A tryptophan on a short helix is the most distinctive residue of this site on a DUF4873 domain-containing protein from Streptomyces. A phenylalanine and a tyrosine lie beside it, and a neighbouring pair of strands is joined by a proline-containing loop. The binder is a 77-residue minibinder with two helices. Every structure here is a model, and every ranking is a prediction of binding drawn from the modelled interface, with nothing measured.

Target sequence: MSTYQGPATFLVDGVGNATEAELQARASGDGKSWSGWIEASPDVFWKAYRGEELRLRMPDGREGRVVVSDVDPTGFLKVTGGGPAPF

Starting binder: MSEDDRELAELIEEMEEGLEVFRYFLRAVRERIRSEGPTPRELNYLEATIRFFRDLLRDWLRRLRAVLARRAARAAA

Here is the predicted structure of the unmutated complex.
Amino acid sequence: MSTYQGPATFLVDGVGNATEAELQARASGDGKSWSGWIEASPDVFWKAYRGEELRLRMPDGREGRVVVSDVDPTGFLKVTGGGPAPF
Amino acid sequence: MSEDDRELAELIEEMEEGLEVFRYFLRAVRERIRSEGPTPRELNYLEATIRFFRDLLRDWLRRLRAVLARRAARAAA
């Protein structure tokens, strides 16, 4: 039920990359899951493909661990959260 | 394994990963051509991807040449 659309920082092994995110979180039960799309240039996608730990940092500093679950040919990565939504 | 051999193994692994990534993008664009035709945004991203891969190839070649130069230098010593 909660959604976020706006700037974020995509962290690849701790190295930040500015991005624009469209995220949603399901509020059903306490099994919180969240996912969305982030913009990524080819070099950022390359770093993410090779990266061991990926995180998304919100403008207020909250972070969440993510995995990349899909790629869109318009330059977006689908990310899926591994814990509580940071928004 | 020598330092040079380890570097070469890592380079080849990186090249395989790069080819896999590039093929994945090409497959996605091919599907768009077959279904709805690609959008200008998709074509711009494909161009950016090709430019990035070109630069990656240049880097791979530079790293291989560095290994060759070190091996030649050691053989001459």
């Amino acid at each position: 039920m909660s959604t976020y659309q706006g700037p974020a920082t995509f962290l690849v092994d701790g190295v930040g990359n500015a991005t624009e995110a469209e995220l949603q979180a399901r509020a059903s039960g306490d099994g919180k899951s969240w996912s969305g799309w982030i913009e990524a240039s080819p070099d950022v996608f390359w770093k993410a493909y090779r990266g061991e730990e990926l995180r998304l940092r919100m403008p207020d500093g909250r972070e969440g661990r993510v995995v990349v679950s899909d790629v869109d040919p318009t330059g977006f990565l689908k990310v899926t959260g591994g814990g509580p939504a940071p928004f | 394994m020598s330092e040079d051999d380890r570097e070469l193994a890592e380079l080849i692994e990186e090249m395989e990963e790069g080819l896999e990534v590039f093929r994945y993008f090409l497959r996605a664009v091919r599907e768009r051509i077959r279904s709805e035709g690609p959008t200008p945004r998709e074509l711009n991203y494909l161009e950016a991807t090709i430019r990035f891969f070109r630069d990656l190839l240049r880097d791979w070649l530079r790293r291989l040449r560095a290994v060759l130069a070190r091996r030649a230098a050691r053989a001459a010593a």

The binder's first helix runs past the target's Phe45, Trp46, Tyr49 and Arg50 towards Val71 and Pro73. Its second helix lies across the target's Pro42 and Thr74. Each round makes one or more swaps in the current lead, initially the starting binder, and is compared with it.

## Round 1: Tyrosine 45

The swap p.Tyr45Leu removes a second-helix ring that packs against the target's Ser41, Pro42, Thr74 and Gly75 and hydrogen-bonds to the backbone of Ala40. The variant ranks lower, and its position on the target is uncertain. Leucine is shorter and has no hydroxyl, so it probably cannot span the same surface.

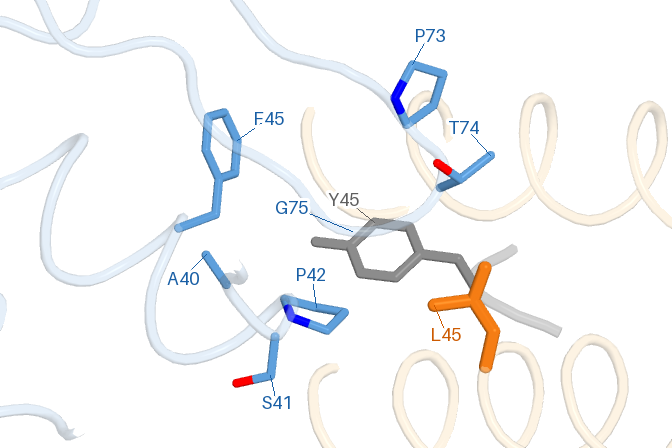
The swap p.Tyr45Leu near target Ala40, Pro42, Thr74 and Gly75, with the old side chain in gray, the new one in orange and target residues in blue. In every panel, a dashed line is a polar contact in that particular model; the description keeps to bonds found in a majority of the models.

## Round 2: Glutamates 17 and 20

Next comes p.Glu17Met/p.Glu20Lys, in the first helix. Glu17 lies against the target's Trp46 and Tyr49 and forms a salt bridge with Arg50, while Glu20 hydrogen-bonds to Tyr49. The pair ranks lower and yields no reliable pose. Making this face more positive may be unfavourable near Arg50, although the two effects cannot be separated.

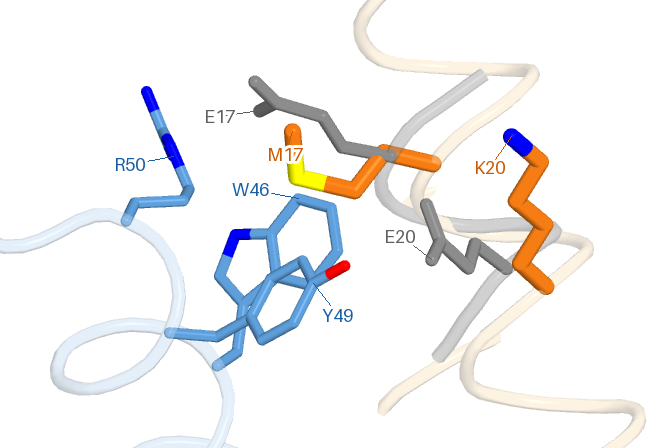
The swaps p.Glu17Met/p.Glu20Lys beside target Trp46, Tyr49 and Arg50.

## Round 3: Aspartates in the first helix

In p.Glu17Asp/p.Tyr24Asp, the glutamate paired with the target's Arg50 is shortened, and the tyrosine resting on its Val71 becomes an acid. A lower ranking follows, again without a dependable placement. Aspartate has little reach and supports helices poorly, either of which could contribute.

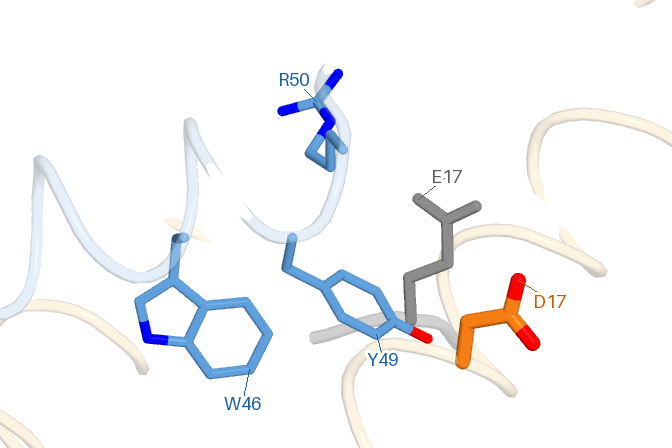
The swap p.Glu17Asp with target Trp46, Tyr49 and Arg50.

## Round 4: A charge and a hydroxyl

The pair p.Glu14Lys/p.Tyr45Phe changes both helices. Glu14 packs against the target's Trp46 and Arg50, forming a salt bridge with the latter, and the hydroxyl of Tyr45 is the natural partner for the target's Ala40 backbone. This design ranks below the current lead and cannot be placed with confidence. Lysine could repel Arg50 and phenylalanine cannot make the hydrogen bond, but neither explanation is tested alone.

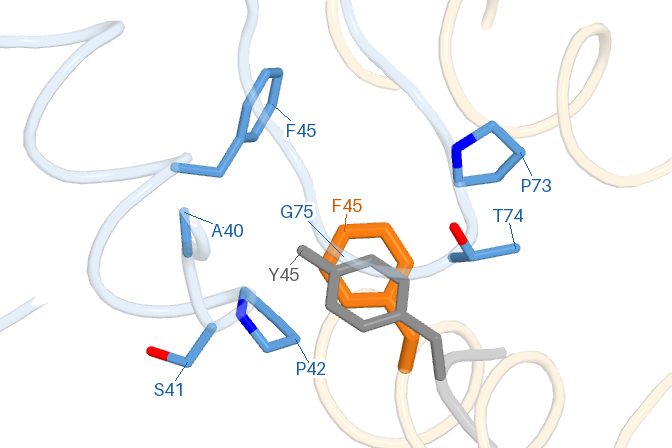
The swap p.Tyr45Phe among target Ala40, Pro42, Thr74 and Gly75.

## Round 5: Nonpolar residues at 17 and 24

With p.Glu17Ile/p.Tyr24Phe, the binder exchanges an acidic partner of the target's Arg50 for a branched hydrocarbon and takes the hydroxyl off the ring against Val71. The result ranks lower. No trustworthy complex emerges, so there are no contacts to explain why.

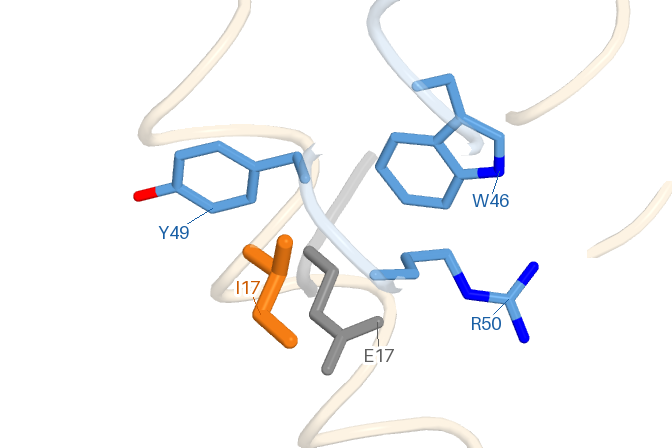
The swap p.Glu17Ile next to target Trp46, Tyr49 and Arg50.

## Round 6: Leucine 56

The single swap p.Leu56Phe enlarges a second-helix residue that packs on the target's Trp46. It ranks lower, with an unresolved binding position. The ring may be awkward to accommodate in this particular design, though nothing shows a clash. The starting binder remains the current lead.

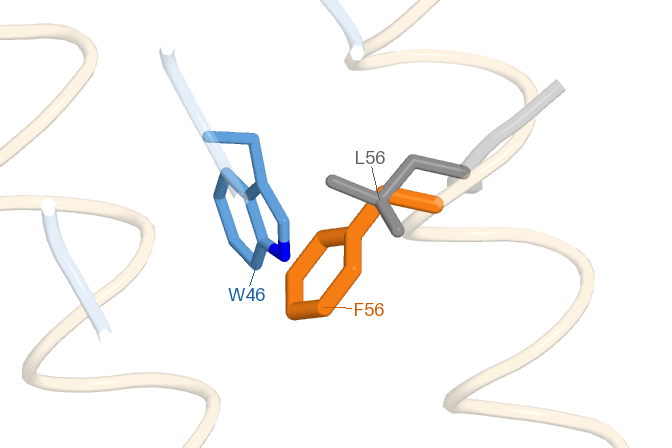
The swap p.Leu56Phe beside target Trp46.

## Round 7: Valine 21

The swap p.Val21Phe alters the first-helix residue facing the target's aromatic cluster of Phe45, Trp46 and Tyr49. The variant ranks higher and becomes the current lead.

Phe21 touches the same residues as valine did, and its broad ring probably fills the space among them more completely. Elsewhere, binder Glu14 loses its packing on Trp46 and Glu17 its packing on Tyr49. Binder Glu42 also comes close to the like-charged Asp72 of the target.

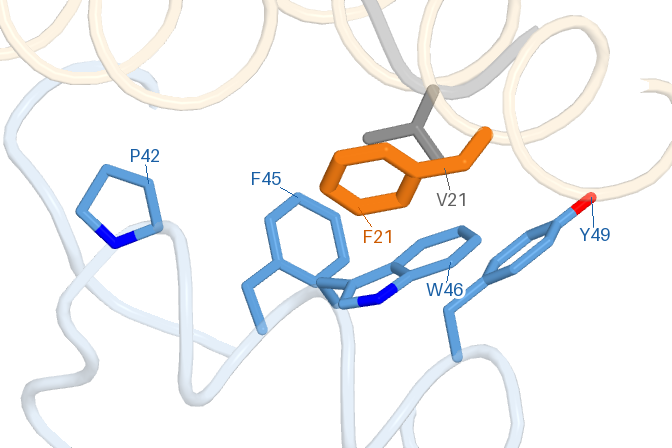
The swap p.Val21Phe with target Pro42, Phe45, Trp46 and Tyr49.

## Round 8: Valines at 25 and 49

In p.Phe25Val/p.Thr49Val, one residue on each helix becomes valine. Binder Phe25 rests on the target's Phe45, and binder Thr49 on its Pro42. The design ranks far higher, and both swaps are carried forward.

Each valine keeps its predecessor's partner. Binder Glu17 now packs on Trp46 and Tyr45 on Val71, while Arg41 gives up its salt bridge with the target's Glu39 and its contacts with Thr74. A smaller residue at 25 may let the helices settle around the nearby Phe21, and replacing threonine's hydroxyl with a methyl should suit the nonpolar proline ring. The credit belongs to the pair.

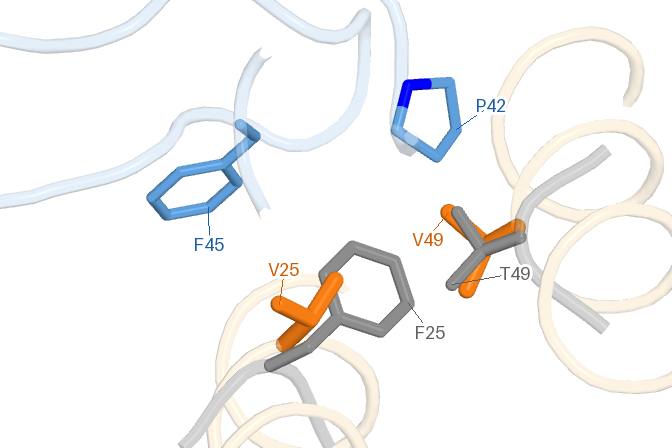
The swaps p.Phe25Val/p.Thr49Val against target Phe45 and Pro42.

## Round 9: Alanine 28

The swap p.Ala28Lys lengthens a first-helix residue that only grazes the target's Val71. The ranking is essentially unchanged, so alanine stays. Lysine does pack on Val71 and form a salt bridge with Asp70, but the cost of ordering and partly dehydrating a flexible charged chain may offset these contacts.

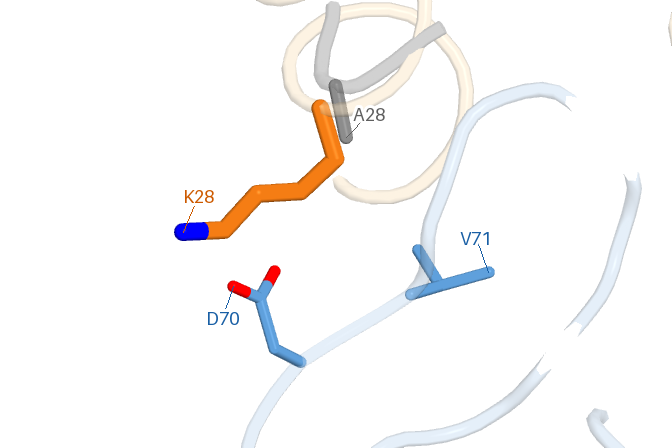
The swap p.Ala28Lys near target Asp70 and Val71.

## Round 10: Positions 20 and 21

The pair p.Glu20Asn/p.Phe21Ile changes a glutamate now in marginal contact with the target's Tyr49 and the ring set among Phe45, Trp46 and Tyr49. It ranks far lower.

Asn20 hydrogen-bonds to Tyr49, and Ile21 still reaches the whole aromatic cluster. Contacts shift further along, however, where binder Val29 and Arg32 leave the target's Pro73 and Ala28 meets it instead. Loss of the ring is a plausible cause, consistent with phenylalanine outranking valine, although asparagine may share responsibility.

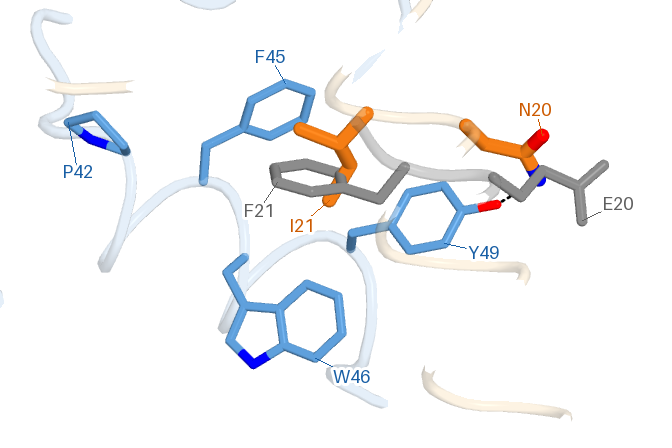
The swaps p.Glu20Asn/p.Phe21Ile with target Phe45, Trp46 and Tyr49.

## Round 11: Phenylalanine 52

On the second helix, p.Phe52Gln replaces a ring that spans the target's Pro42, Asp43 and Trp46. This variant falls below the current lead. Glutamine retains Pro42 and Asp43 but loses Trp46, suggesting that the ring's cover of the tryptophan matters. A new hydrogen bond from binder Arg32 to the target's Val71 backbone is not enough to compensate.

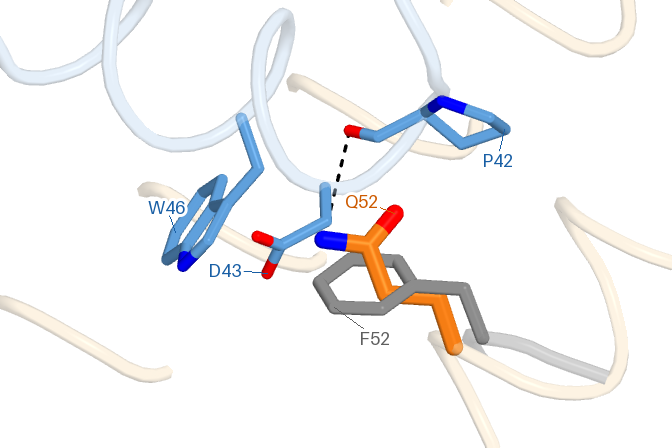
The swap p.Phe52Gln beside target Pro42, Asp43 and Trp46.

## Round 12: Alanines 28 and 73

The combination p.Ala28Lys/p.Ala73Arg revisits the alanine skimming the target's Val71 and changes another, near the binder's C terminus, that has no stable target contact. It ranks about level with the current lead and is not kept. Lys28 again meets Asp70 and Val71, while Arg73 finds no lasting partner and appears to add nothing.

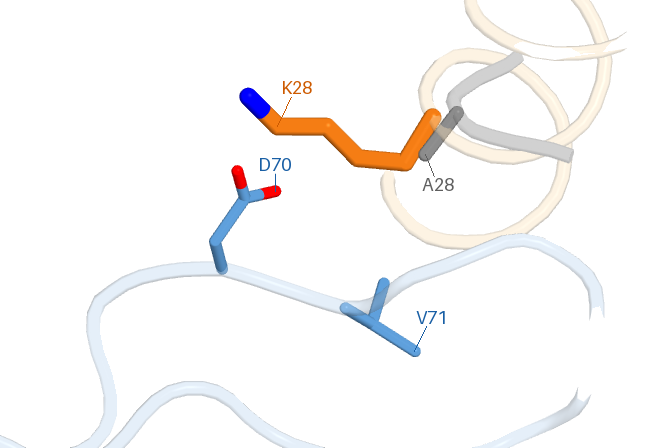
The swap p.Ala28Lys with target Asp70 and Val71.

## Round 13: Isoleucines at 14 and 18

In p.Glu14Ile/p.Gly18Ile, the binder replaces a glutamate that lies on the target's Trp46 and pairs with Arg50, together with a glycine that scarcely reaches Trp46. The ranking drops far lower.

Ile18 packs on the tryptophan, but Ile14 makes no consistent contact and binder Glu17 loses its own packing on Trp46. The drop comes despite a new salt bridge between binder Arg32 and target Asp72. Losing the Glu14 charge pair, crowding the tryptophan at position 18, or both could explain it.

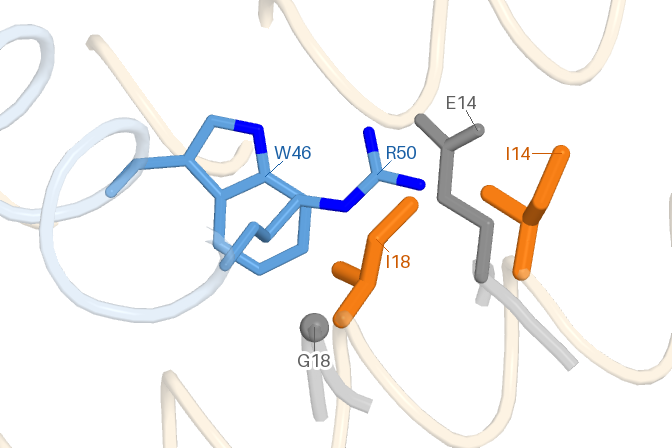
The swaps p.Glu14Ile/p.Gly18Ile near target Trp46 and Arg50.

## Round 14: Positions 28 and 42

The pair p.Ala28Lys/p.Glu42Val changes the alanine at the edge of the target's Val71 and a second-helix glutamate packed on its Pro73. It ranks higher, and the current lead takes both swaps.

Lys28 bridges to Asp70 and packs on Val71 and Pro73, whereas Val42 only brushes Pro73 and Thr74. Binder Arg32 gains a salt bridge with Asp72, Tyr24 packs on Val71 as Tyr45 leaves it, and Arg41 returns to Thr74. Since lysine alone makes no clear difference, the valine swap supplies the gain in this background, though it may need lysine to do so. Removing an acid from near the target's Asp72 is a likely reason.

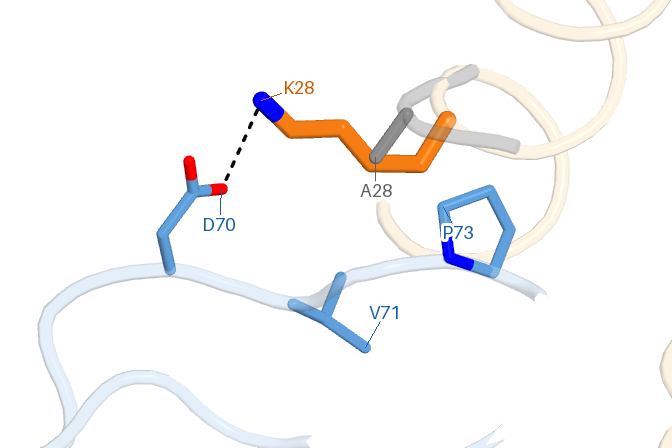
The swap p.Ala28Lys beside target Asp70, Val71 and Pro73.

## Round 15: Positions 48 and 60

Both swaps in p.Ala48Pro/p.Trp60Met fall in the second helix, where Ala48 packs on the target's Pro42 and Trp60 lightly touches Trp46. The design ranks lower. Pro48 makes only slight contact with Pro42, binder Tyr45 loses that contact, and Met60 stays peripheral. Proline lacks the backbone NH that a helix needs and may distort this stretch, although the smaller residue at 60 could also contribute.

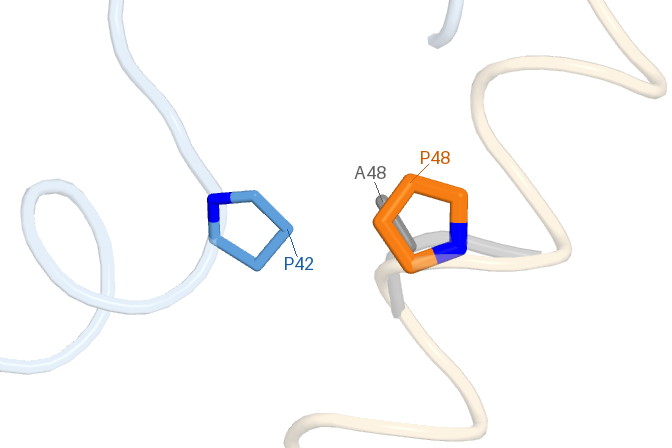
The swap p.Ala48Pro against target Pro42.

## Round 16: Charges at 14 and 45

The pair p.Glu14Lys/p.Tyr45Asp reverses the charge facing the target's Arg50 and replaces a ring now lying on Pro42, Pro73, Thr74 and Gly75. It ranks far lower, and no convincing pose is found. Probable liabilities are a lysine beside an arginine and a short acid where a broad ring covered the loop, in unknown proportions.

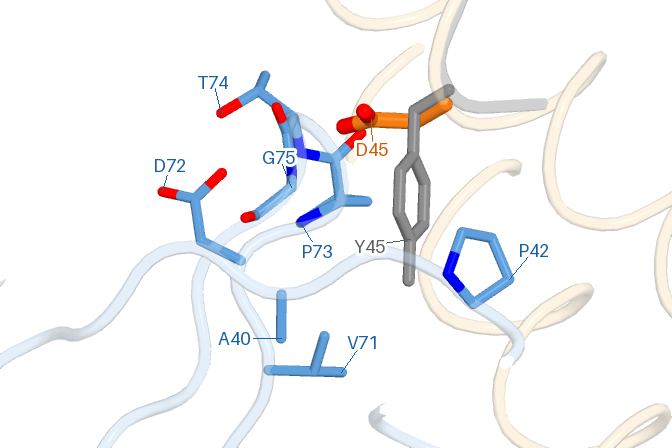
The swap p.Tyr45Asp, laid onto the earlier design's pose, among target Pro42, Pro73, Thr74 and Gly75.

## Round 17: Glutamate 17

The swap p.Glu17Ala trims a side chain that packs on the target's Trp46 and forms a salt bridge with Arg50. The ranking holds roughly steady, and glutamate is retained. Alanine merely packs against Arg50, so this salt bridge seems dispensable in the current lead, perhaps because binder Glu14 also pairs with the arginine. This cautions against blaming the earlier double swaps on the charge at 17 alone.

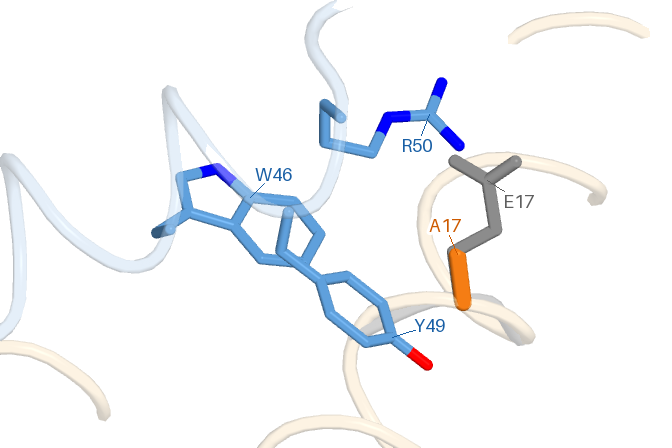
The swap p.Glu17Ala with target Trp46, Tyr49 and Arg50.

## Round 18: Positions 21 and 42

In p.Phe21Tyr/p.Val42Ala, a hydroxyl is added to the ring in the target's aromatic cluster, and the valine on the fringe of Pro73 and Thr74 is shortened. The outcome is a lower rank. Tyr21 keeps the aromatic contacts and hydrogen-bonds to the target's Pro42 backbone, while Ala42 remains marginal. Burying a hydroxyl may cost more than the bond returns, but the contacts do not settle which swap is responsible.

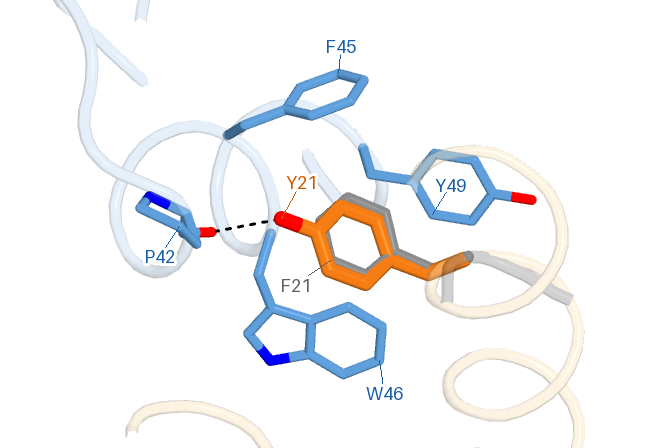
The swap p.Phe21Tyr among target Pro42, Phe45, Trp46 and Tyr49.

## Round 19: Positions 24 and 56

The pair p.Tyr24Glu/p.Leu56Phe replaces a tyrosine that packs on the target's Phe45 and Val71 and hydrogen-bonds to Asp70, along with the leucine on Trp46. The variant ranks about the same and is not adopted. Glu24 has no persistent contact, Phe56 packs on Trp46, and binder Val29 leaves Pro73. Both positions may be tolerant here, or a gain may cancel a loss. Phenylalanine at 56 ranks lower in the starting binder, so its effect may depend on its surroundings.

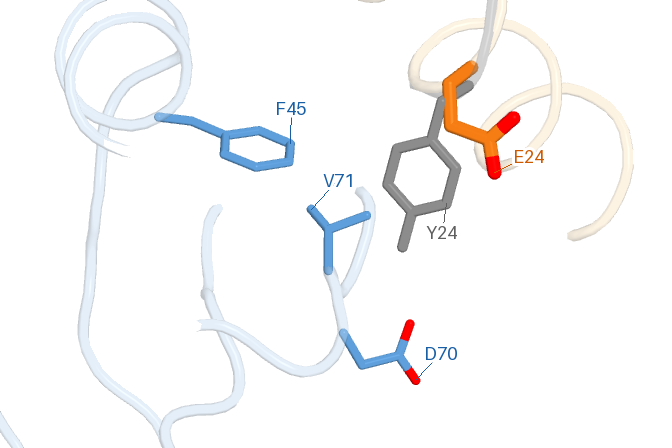
The swap p.Tyr24Glu near target Phe45, Asp70 and Val71.

## The resulting design

The best design is the lead from round 14, carrying p.Val21Phe/p.Phe25Val/p.Ala28Lys/p.Glu42Val/p.Thr49Val. It ranks far higher than the starting binder, and its interface is predicted with confidence.

Final binder: MSEDDRELAELIEEMEEGLEFFRYVLRKVRERIRSEGPTPRVLNYLEAVIRFFRDLLRDWLRRLRAVLARRAARAAA

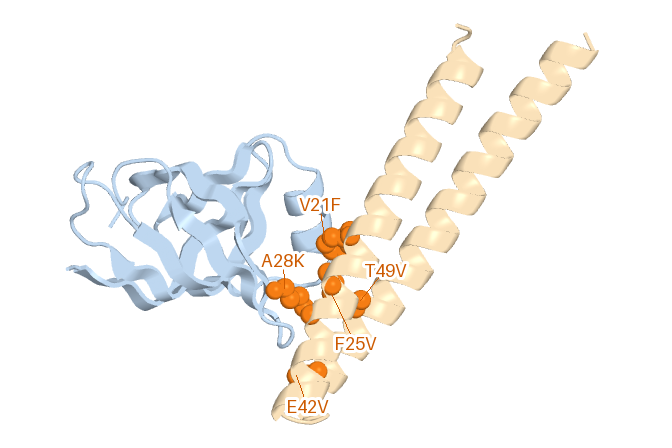
The whole final complex, with the target in pale blue, the binder in pale orange and side chains that differ from the start as orange spheres.

## What the predictions favour

The predictions favour a nonpolar centre built on aromatic rings. The binder's Phe21 sits among the target's Phe45, Trp46 and Tyr49, its Phe52 spans Pro42 and Trp46, and its Tyr45 covers Pro42 and the loop from Pro73 to Gly75. Compact side chains suit the spaces between, with binder Val25 on Phe45 and Ala48 and Val49 on Pro42. The two valines are supported only as a pair.

At the rim, the models favour complementary charge. Binder Glu14 faces the target's Arg50, and Lys28 and Arg32 face Asp70 and Asp72, with an uncharged valine nearby at binder position 42. An extra salt bridge need not improve predicted binding, however, and binder positions 17 and 24 appear more forgiving in the final design.

The clearest swaps to avoid are leucine at binder position 45, glutamine at 52 and a return to valine at 21. On the weaker evidence of paired swaps, the predictions also discourage losing the acid at 14, adding bulk at 18, putting isoleucine or tyrosine at 21, placing phenylalanine or aspartate at 45, and introducing proline into the helix at 48.